Client: What is the target?

Consultant: It is a DUF4304 domain-containing protein from Pseudomonadota, possibly just one domain of it. The site spans helices, strands and loops, mixing basic side chains with aromatic and aliphatic ones.

Client: Here is the target sequence: MSREGDLMRKALRRHLLPALAHLGFVGKSSKFQRLLPDWQDLLAIQYFRYGGSFILEFGRRERGPLSTSWGPVVPEEKLDVVYISPGERGRLQETEAEARDLFAGFSFEGFGEDFSKYEALAMRVATLLPQVDAWLSQRVKGPNIHAL

And here is the starting minibinder, 70 residues long: QEEEDEEDEEEQKKELIRLLKAFLKAAKKGKPSESEAEWFVSLIERLFMNFSPEEAVEILKDLLATVSID

Folding the sequences together gives this model.
């Protein structure tokens, strides 16, 4: 992970992870789950490790272990977003109007050593989490929600 | 914390490669469904998110060579 990537991760730990925890997500650094009576919500912070940006990716599935035709049974506590069918996932990204290039991820490219820039971005992403919650529960597409 | 993050990242990369290999082996045995193919494409996308383009291409070449031999 680059220096800028390390600073971005530190800012996300400071400002985004507490907001995720408030919504009931449990995880360490980049992979999280929220358990409801009938549902398992999975969420990942996915970096473009060589492009200086990140997104959130998430999905909702029924509770329980997962069986696939191509692998062993995966217990519920080991699942992450990659196991949810791509058509059932959402992503939190910049809007098309805010995107700087073909990738709509949240960019920290060029922020350098100014940690306050990383914190401002992390806090802004935290304010977008209600859109994630609304999509998971009701399939409501806010302006930052992109579905495959 | 930074050392723990690096170990978690390496574990995630290894898991991704393991999933790609498992899928390719299963696909060699039978035609995948459209949804399974979309799943595979999503794993490829993540490979390019987690590795440099050069590394991702080399990983794919190695996986394809390994599955072709079997």
């Amino acid at each position: 992970m680059s220096r800028e990537g390390d600073l971005m991760r530190k800012a996300l730990r400071r400002h985004l992870l507490p907001a995720l925890a408030h919504l009931g997500f449990v995880g360490k650094s980049s992979k999280f789950q929220r358990l409801l009576p009938d549902w398992q919500d999975l969420l990942a912070i996915q970096y473009f490790r060589y492009g200086g940006s990140f997104i959130l990716e998430f999905g909702r599935r029924e509770r329980g272990p997962l069986s696939t035709s191509w692998g062993p049974v995966v217990p519920e506590e080991k699942l992450d977003v990659v196991y949810i069918s791509p058509g059932e996932r959402g992503r939190l990204q910049e809007t098309e109007a805010e995107a700087r290039d073909l990738f709509a991820g949240f960019s920290f490219e060029g922020f350098g050593e100014d940690f306050s820039k990383y914190e401002a971005l992390a806090m802004r992403v935290a304010t977008l989490l209600p859109q994630v919650d609304a999509w998971l529960s009701q399939r409501v597409k806010g302006p930052n929600i992109h579905a495959l | 914390q930074e050392e723990e993050d690096e170990e978690d990242e390496e574990e995630q990369k290894k898991e991704l490669i393991r999933l790609l290999k498992a899928f390719l082996k299963a696909a060699k045995k039978g035609k995948p469904s459209e949804s399974e193919a979309e799943w595979f494409v999503s794993l490829i996308e993540r490979l390019f998110m987690n590795f440099s383009p050069e590394e991702a291409v080399e990983i794919l070449k190695d996986l394809l060579a390994t599955v072709s031999i079997d």

Consultant: Its first two helices make most of the contacts. Every structure and outcome we discuss is computed, not measured.

Client: What happens with Q12T+M49I in the binder?

Consultant: Q12 hydrogen-bonds to target S30 and touches target K31; M49 rests on target Q46 and F48. The variant underperforms the start in silico. T12 bonds to target K31 instead, while I49 loses target Q46, as does binder R46. Either swap could be responsible.

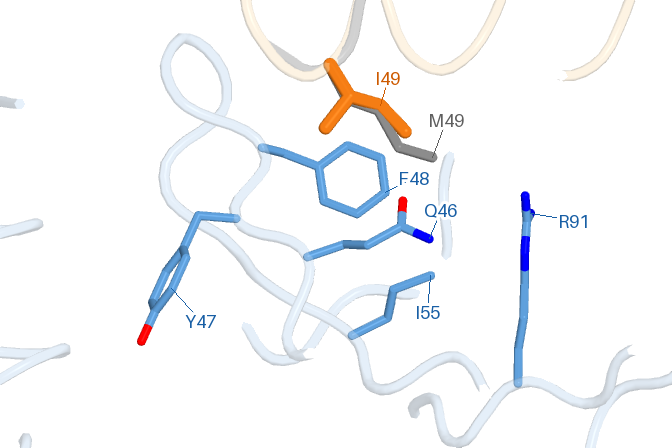
M49I beside target Q46, F48 and R91, with the old side chain gray, the new one orange and target residues blue. These views use one predicted model apiece and draw its polar contacts as dashes; the description keeps to bonds found in a majority of the models.

Client: What about L19E+F23W+N50K?

Consultant: L19 lies against target W70 and Y83, F23 has no lasting contact, and N50 grazes target Q46, R49 and Y50. Predicted binding is greatly reduced. W23 reaches target W70, and E19 hydrogen-bonds to both aromatics, but a charge in that greasy patch probably costs more than those bonds repay.

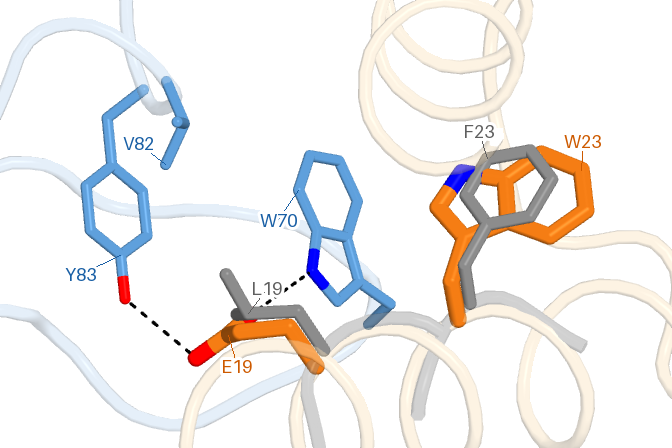
L19E and F23W with target W70, V82 and Y83.

Client: And E9N+F23M+F51L?

Consultant: E9 forms salt bridges with target R9 and R49, F23 stands clear, and F51 skims target Y50. These swaps are expected to reduce affinity sharply. N9 gives up the bridges, M23 meets target W70, and L51 stays marginal. Lost charge pairing may contribute, as may disturbed packing within the binder.

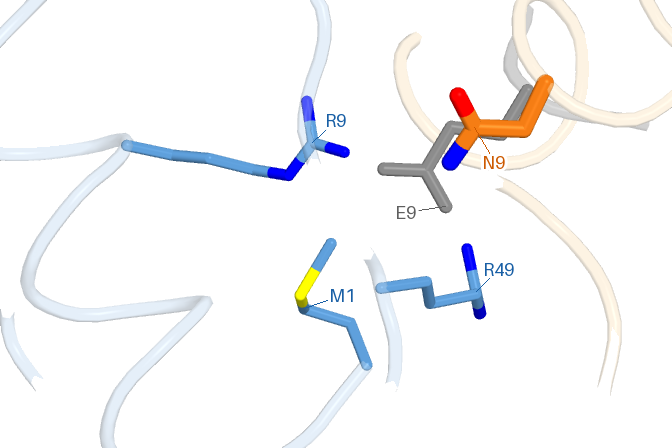
E9N with target M1, R9 and R49.

Client: How does Q12T+A22Q+E36D fare?

Consultant: Q12 bonds to target S30, A22 brushes target W70, and E36 bonds to target S69. This variant outperforms the start in silico and becomes the running best. T12 bonds to target K31, Q22 lies against target W70 and G71, and D36 keeps its bond while adding target W70. Fuller coverage of that loop may help, though no swap is isolated.

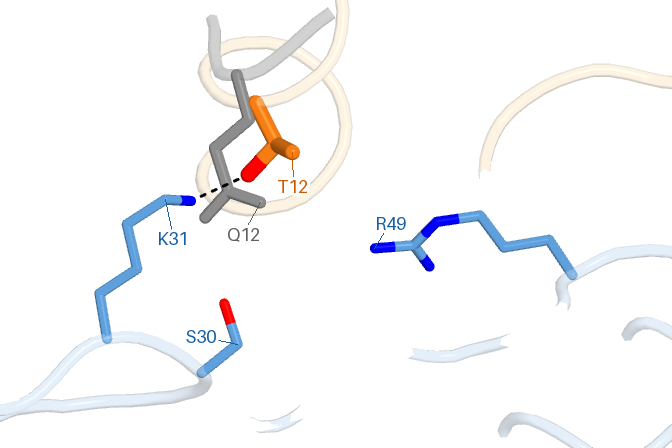
Q12T with target S30, K31 and R49.

Client: From there, what of D5E+M49I+N50L?

Consultant: D5 contacts target R9, R13 and S29; M49 rests on target Q46 and F48; N50 now bonds to target R49. Predicted binding falls far below the running best. E5 keeps the bridge to target R13 and I49 keeps its partners, but leucine cannot make the side-chain hydrogen bonds of asparagine, one plausible cost.

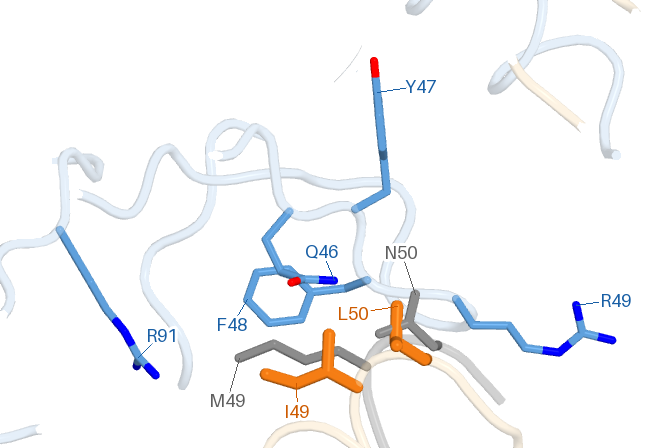
M49I and N50L with target Q46, F48 and R49.

Client: What does Q22F+P32R+E55Y do?

Consultant: Q22 covers target W70 and G71, P32 grazes target S69, and E55 is away from the interface. Predicted binding is reduced. F22 shifts from target W70 toward P72, and neither R32 nor Y55 holds a contact. That shift, or losing a loop-stiffening proline, might explain it.

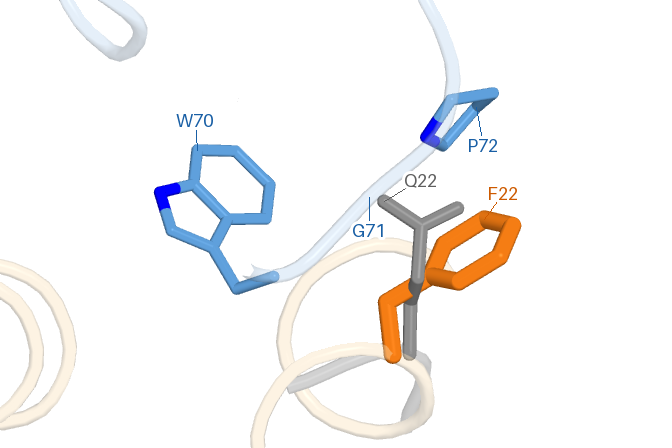
Q22F with target W70, G71 and P72.

Client: And D36L+E45Q+R46K?

Consultant: D36 contacts target S69 and W70, E45 pairs with target R91, and R46 bonds to target Q46 and pairs with target E57. Predicted binding is essentially unchanged, so the running best stays. L36 and Q45 lose their contacts, suggesting these are dispensable, while K46 preserves both polar links with the same positive charge.

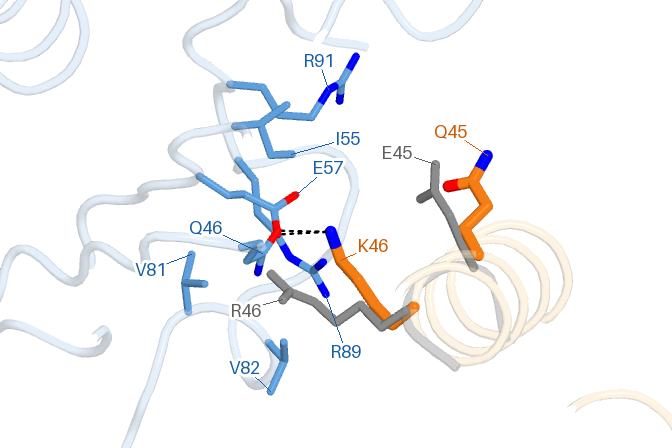
R46K and E45Q with target Q46, E57, R89 and R91.

Client: What about Q1G+S33K+L43W?

Consultant: Q1 bonds to target R13, while S33 and L43 only brush target S69 and V82, respectively. The swaps are expected to enhance affinity, and all are carried forward. G1 and K33 make little contact, but W43 lies against target W70 and hydrogen-bonds to the target V82 backbone. Its large ring, with an NH donor, is the likeliest contributor.

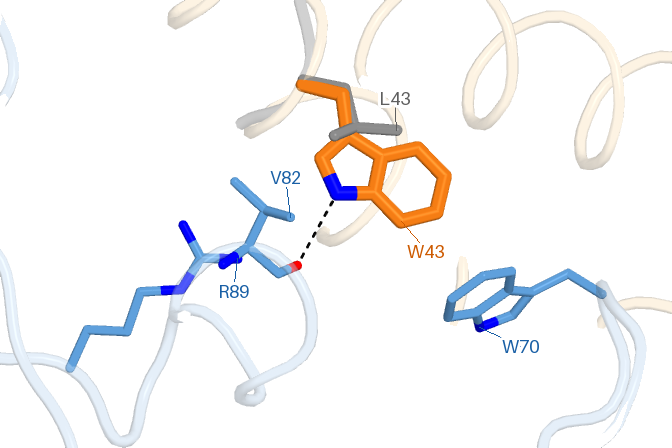
L43W with target W70, V82 and R89.

Client: How about E9V+W43M+E45S?

Consultant: E9 pairs with target R49, W43 holds target W70 and V82, and E45 meets target R91 and F103. The variant about ties the running best in silico and is not kept. V9 touches target M1, M43 rests on target V82, and S45 loses contact. Neither salt bridge nor the tryptophan seems essential, although new packing may offset losses.

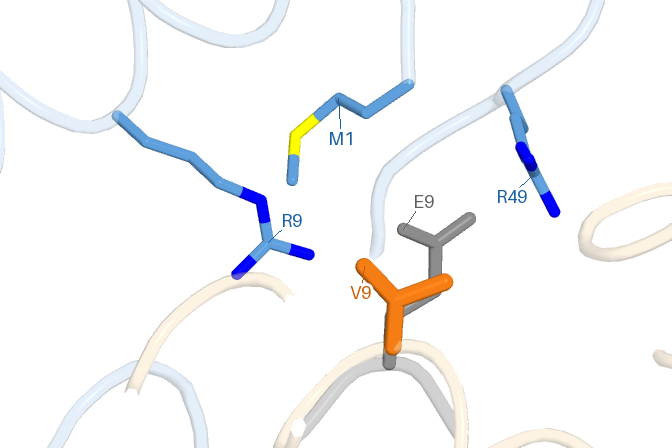
E9V with target M1, R9 and R49.

Client: What happens with E15L+W39F?

Consultant: E15 pairs with target K31 but sits near the like-charged target D80; W39 spans target W70 and Y83 through P86. Predicted binding is improved, making this the running best. L15 nestles against target D80, V82 and Y83, and F39 retains target Y83 through P86. Trading repulsion for hydrophobic contact probably helps, though the swaps may share the credit.

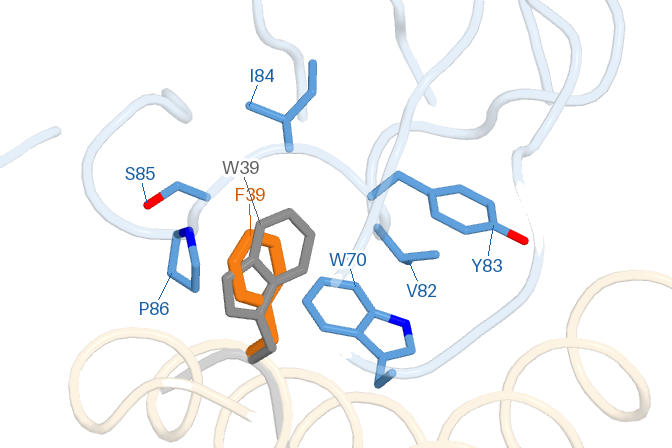
W39F with target W70 and V82 through P86.

Client: And E4R+K31H+R46E?

Consultant: E4 touches target K28, binder K31 grazes target S69, and R46 engages target Q46, E57 and V82. This variant underperforms in silico. R4 moves to target S29 and H31 stays peripheral. E46 gains bridges to target R89 and R91 but faces the negative target E57, and binder M49 and N50 lose target Q46. This spot seems to prefer a cation despite the nearby arginines.

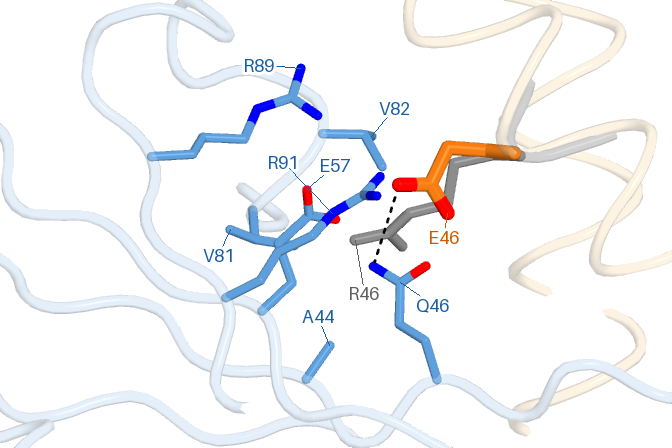
R46E with target Q46, E57, R89 and R91.

Client: What of E9D+L16F+E38R?

Consultant: E9 pairs with target R49, L16 skims target V82, and E38 bonds to target S85 beside P86. The combination is expected to reduce affinity. D9 switches to target R9, F16 presses on target V82, and R38 loses the hydrogen bond. Binder D8 also lets go of the target S29 and S30 backbone, so the first helix may be displaced.

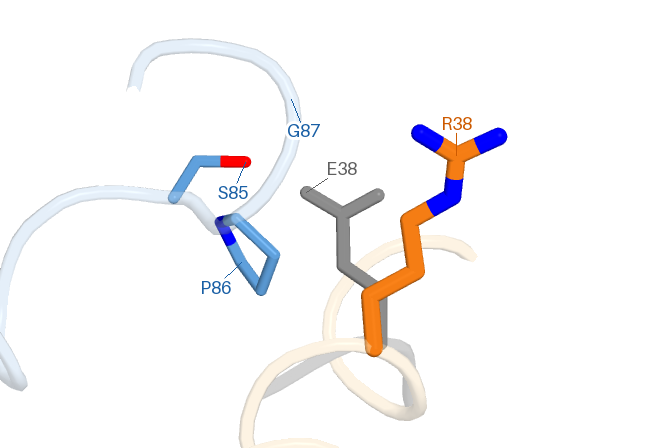
E38R with target S85, P86 and G87.

Client: How does L19F+P32F+S52N do?

Consultant: L19 sits against target Y83, P32 brushes target S69, and S52 touches target Y50. In silico, it underperforms by a wide margin. F32 and N52 keep similar contacts, and F19 adds target W70 and V82, yet binder D8 loses its backbone partners. The bulkier ring may push the helix out of place, though the proline is gone too.

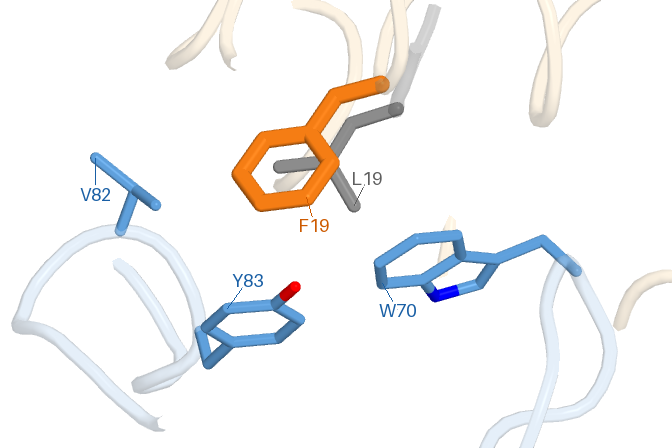
L19F with target W70, V82 and Y83.

Client: And G1N+E38G+S52T?

Consultant: G1 grazes target R13, E38 contacts target S85 and P86, and S52 touches target Y50. Predicted binding holds about level, and the running best stands. All the new residues make only glancing contact, so the bond to target S85 looks expendable.

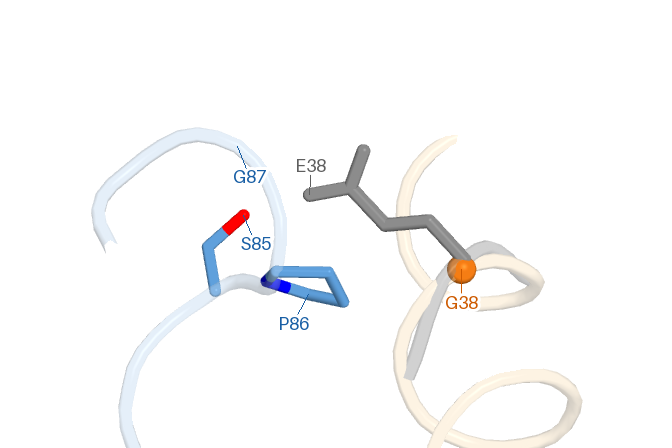
E38G with target S85, P86 and G87.

Client: What about E4P+D5E+S52T?

Consultant: E4 touches target K28, D5 engages target R9, R13 and S29, and S52 touches target Y50. Little change in affinity is expected, and the swaps are not adopted. P4 and E5 make backbone hydrogen bonds with target S29, E5 still pairs with target R13, and T52 moves to target R49. Either acid apparently serves at binder position 5.

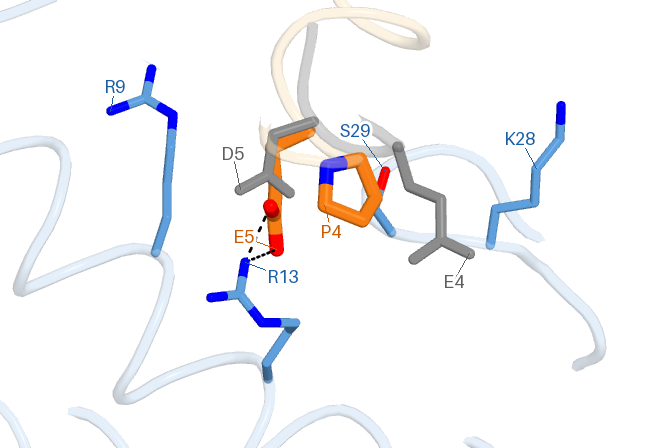
D5E and E4P with target R9, R13, K28 and S29.

Client: What comes of E7R+E9P+R46Q?

Consultant: E7 skims target K28, E9 pairs with target R49, and R46 holds target Q46, E57 and V82. Predicted binding drops steeply. R7 makes no lasting contact, P9 loses the bridge, and Q46 in the binder keeps only a hydrogen bond to target E57. Binder D5 also loses target R9 and R13. Both the missing cation and a proline distorting the helix are plausible causes.

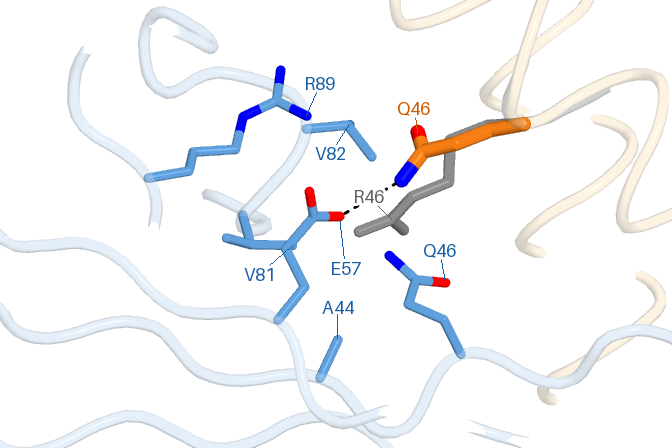
R46Q with target Q46, E57, V82 and R89.

Client: And G1A+D8V+L19K?

Consultant: G1 brushes target R13, D8 hydrogen-bonds to target S29 and S30, and L19 sits against target Y83. A large loss of affinity is expected. A1 touches target R13, V8 trades hydrogen bonds for packing, and K19 bonds to target Y83 while binder L15 loses target V82. Removing the polar anchor and putting a charge in the hydrophobic patch probably both hurt.

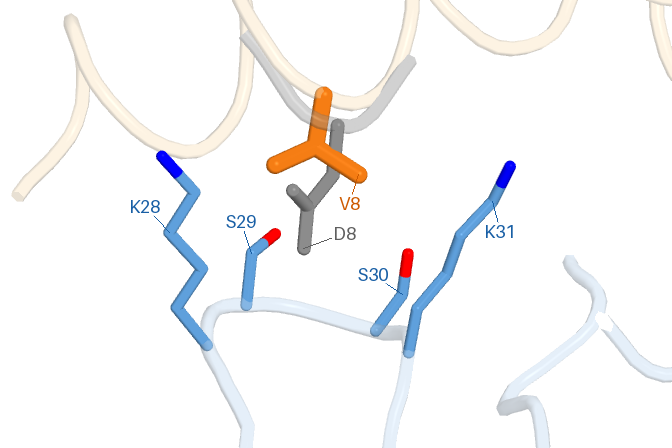
D8V with target K28, S29, S30 and K31.

Client: How about D5E+E45L+M49I?

Consultant: D5 pairs with target R13, E45 with target R91, and M49 rests on target Q46 and F48. Predicted binding is reduced. E5 and I49 keep those partners, while L45 loses contact. D5E and other swaps at position 45 are tolerated elsewhere, so suspicion falls on the branched isoleucine, although its contacts do not explain the loss.

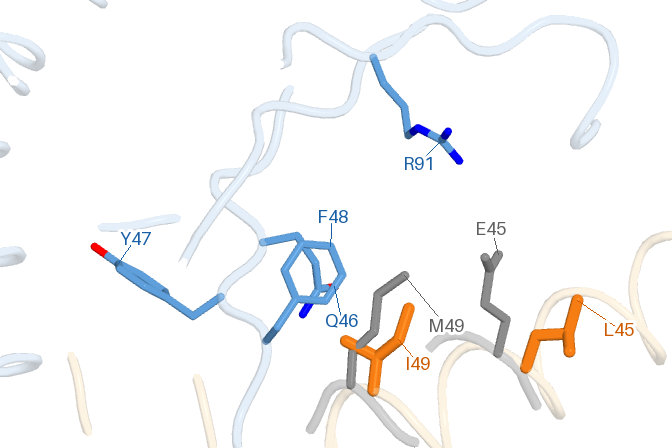
M49I and E45L with target Q46, F48 and R91.

Client: What does L15M+F23E+P32R give?

Consultant: L15 covers target D80, V82 and Y83, F23 now meets target W70, and P32 grazes target S69. The variant underperforms the running best in silico. M15 loses target Y83, E23 sets a charge against target W70, and R32 makes no lasting contact. Poorer hydrophobic packing is a likely cause, as is the missing proline.

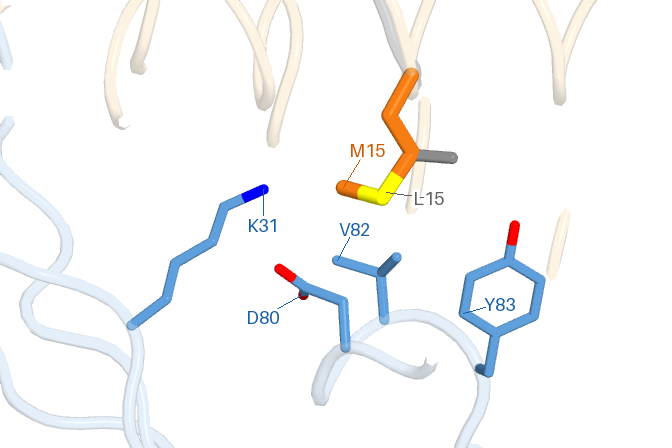
L15M with target K31, D80, V82 and Y83.

Client: Which design is best overall?

Consultant: The one carrying Q1G+Q12T+E15L+A22Q+S33K+E36D+W39F+L43W. It far outperforms the start in silico, and its interface is predicted with confidence. Its sequence is: GEEEDEEDEEETKKLLIRLLKQFLKAAKKGKPKESDAEFFVSWIERLFMNFSPEEAVEILKDLLATVSID

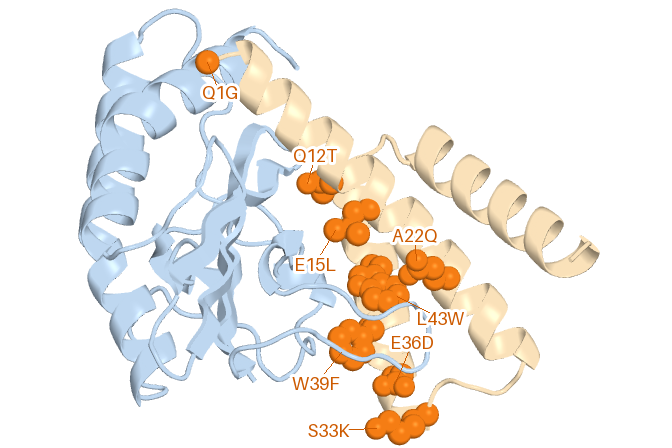
The whole final complex, with the target pale blue, the binder pale orange and side chains that differ from the start as orange spheres.

Client: So what does this target want from a binder?

Consultant: The predictions favor hydrophobic coverage of target W70 and V82 through P86: leucines at binder positions 15 and 19, phenylalanines at 23 and 39, and tryptophan at 43, where methionine also seems tolerated. They favor arginine or lysine at binder position 46, facing target Q46 and E57, with M49 against target F48 and a polar N50 alongside. On the first helix, they favor an acid at position 5 for target R13, D8 for target S29 and S30, and T12 for target K31.

The contacts from binder positions 36, 38 and 45 look optional, as does the salt bridge from position 9. The predictions disfavor a charge or a large ring at binder position 19, removing the cation at 46, isoleucine at 49, proline at 9, and replacing F23 or P32. Because the swaps come in groups, these preferences are inferences, firmest where several variants agree.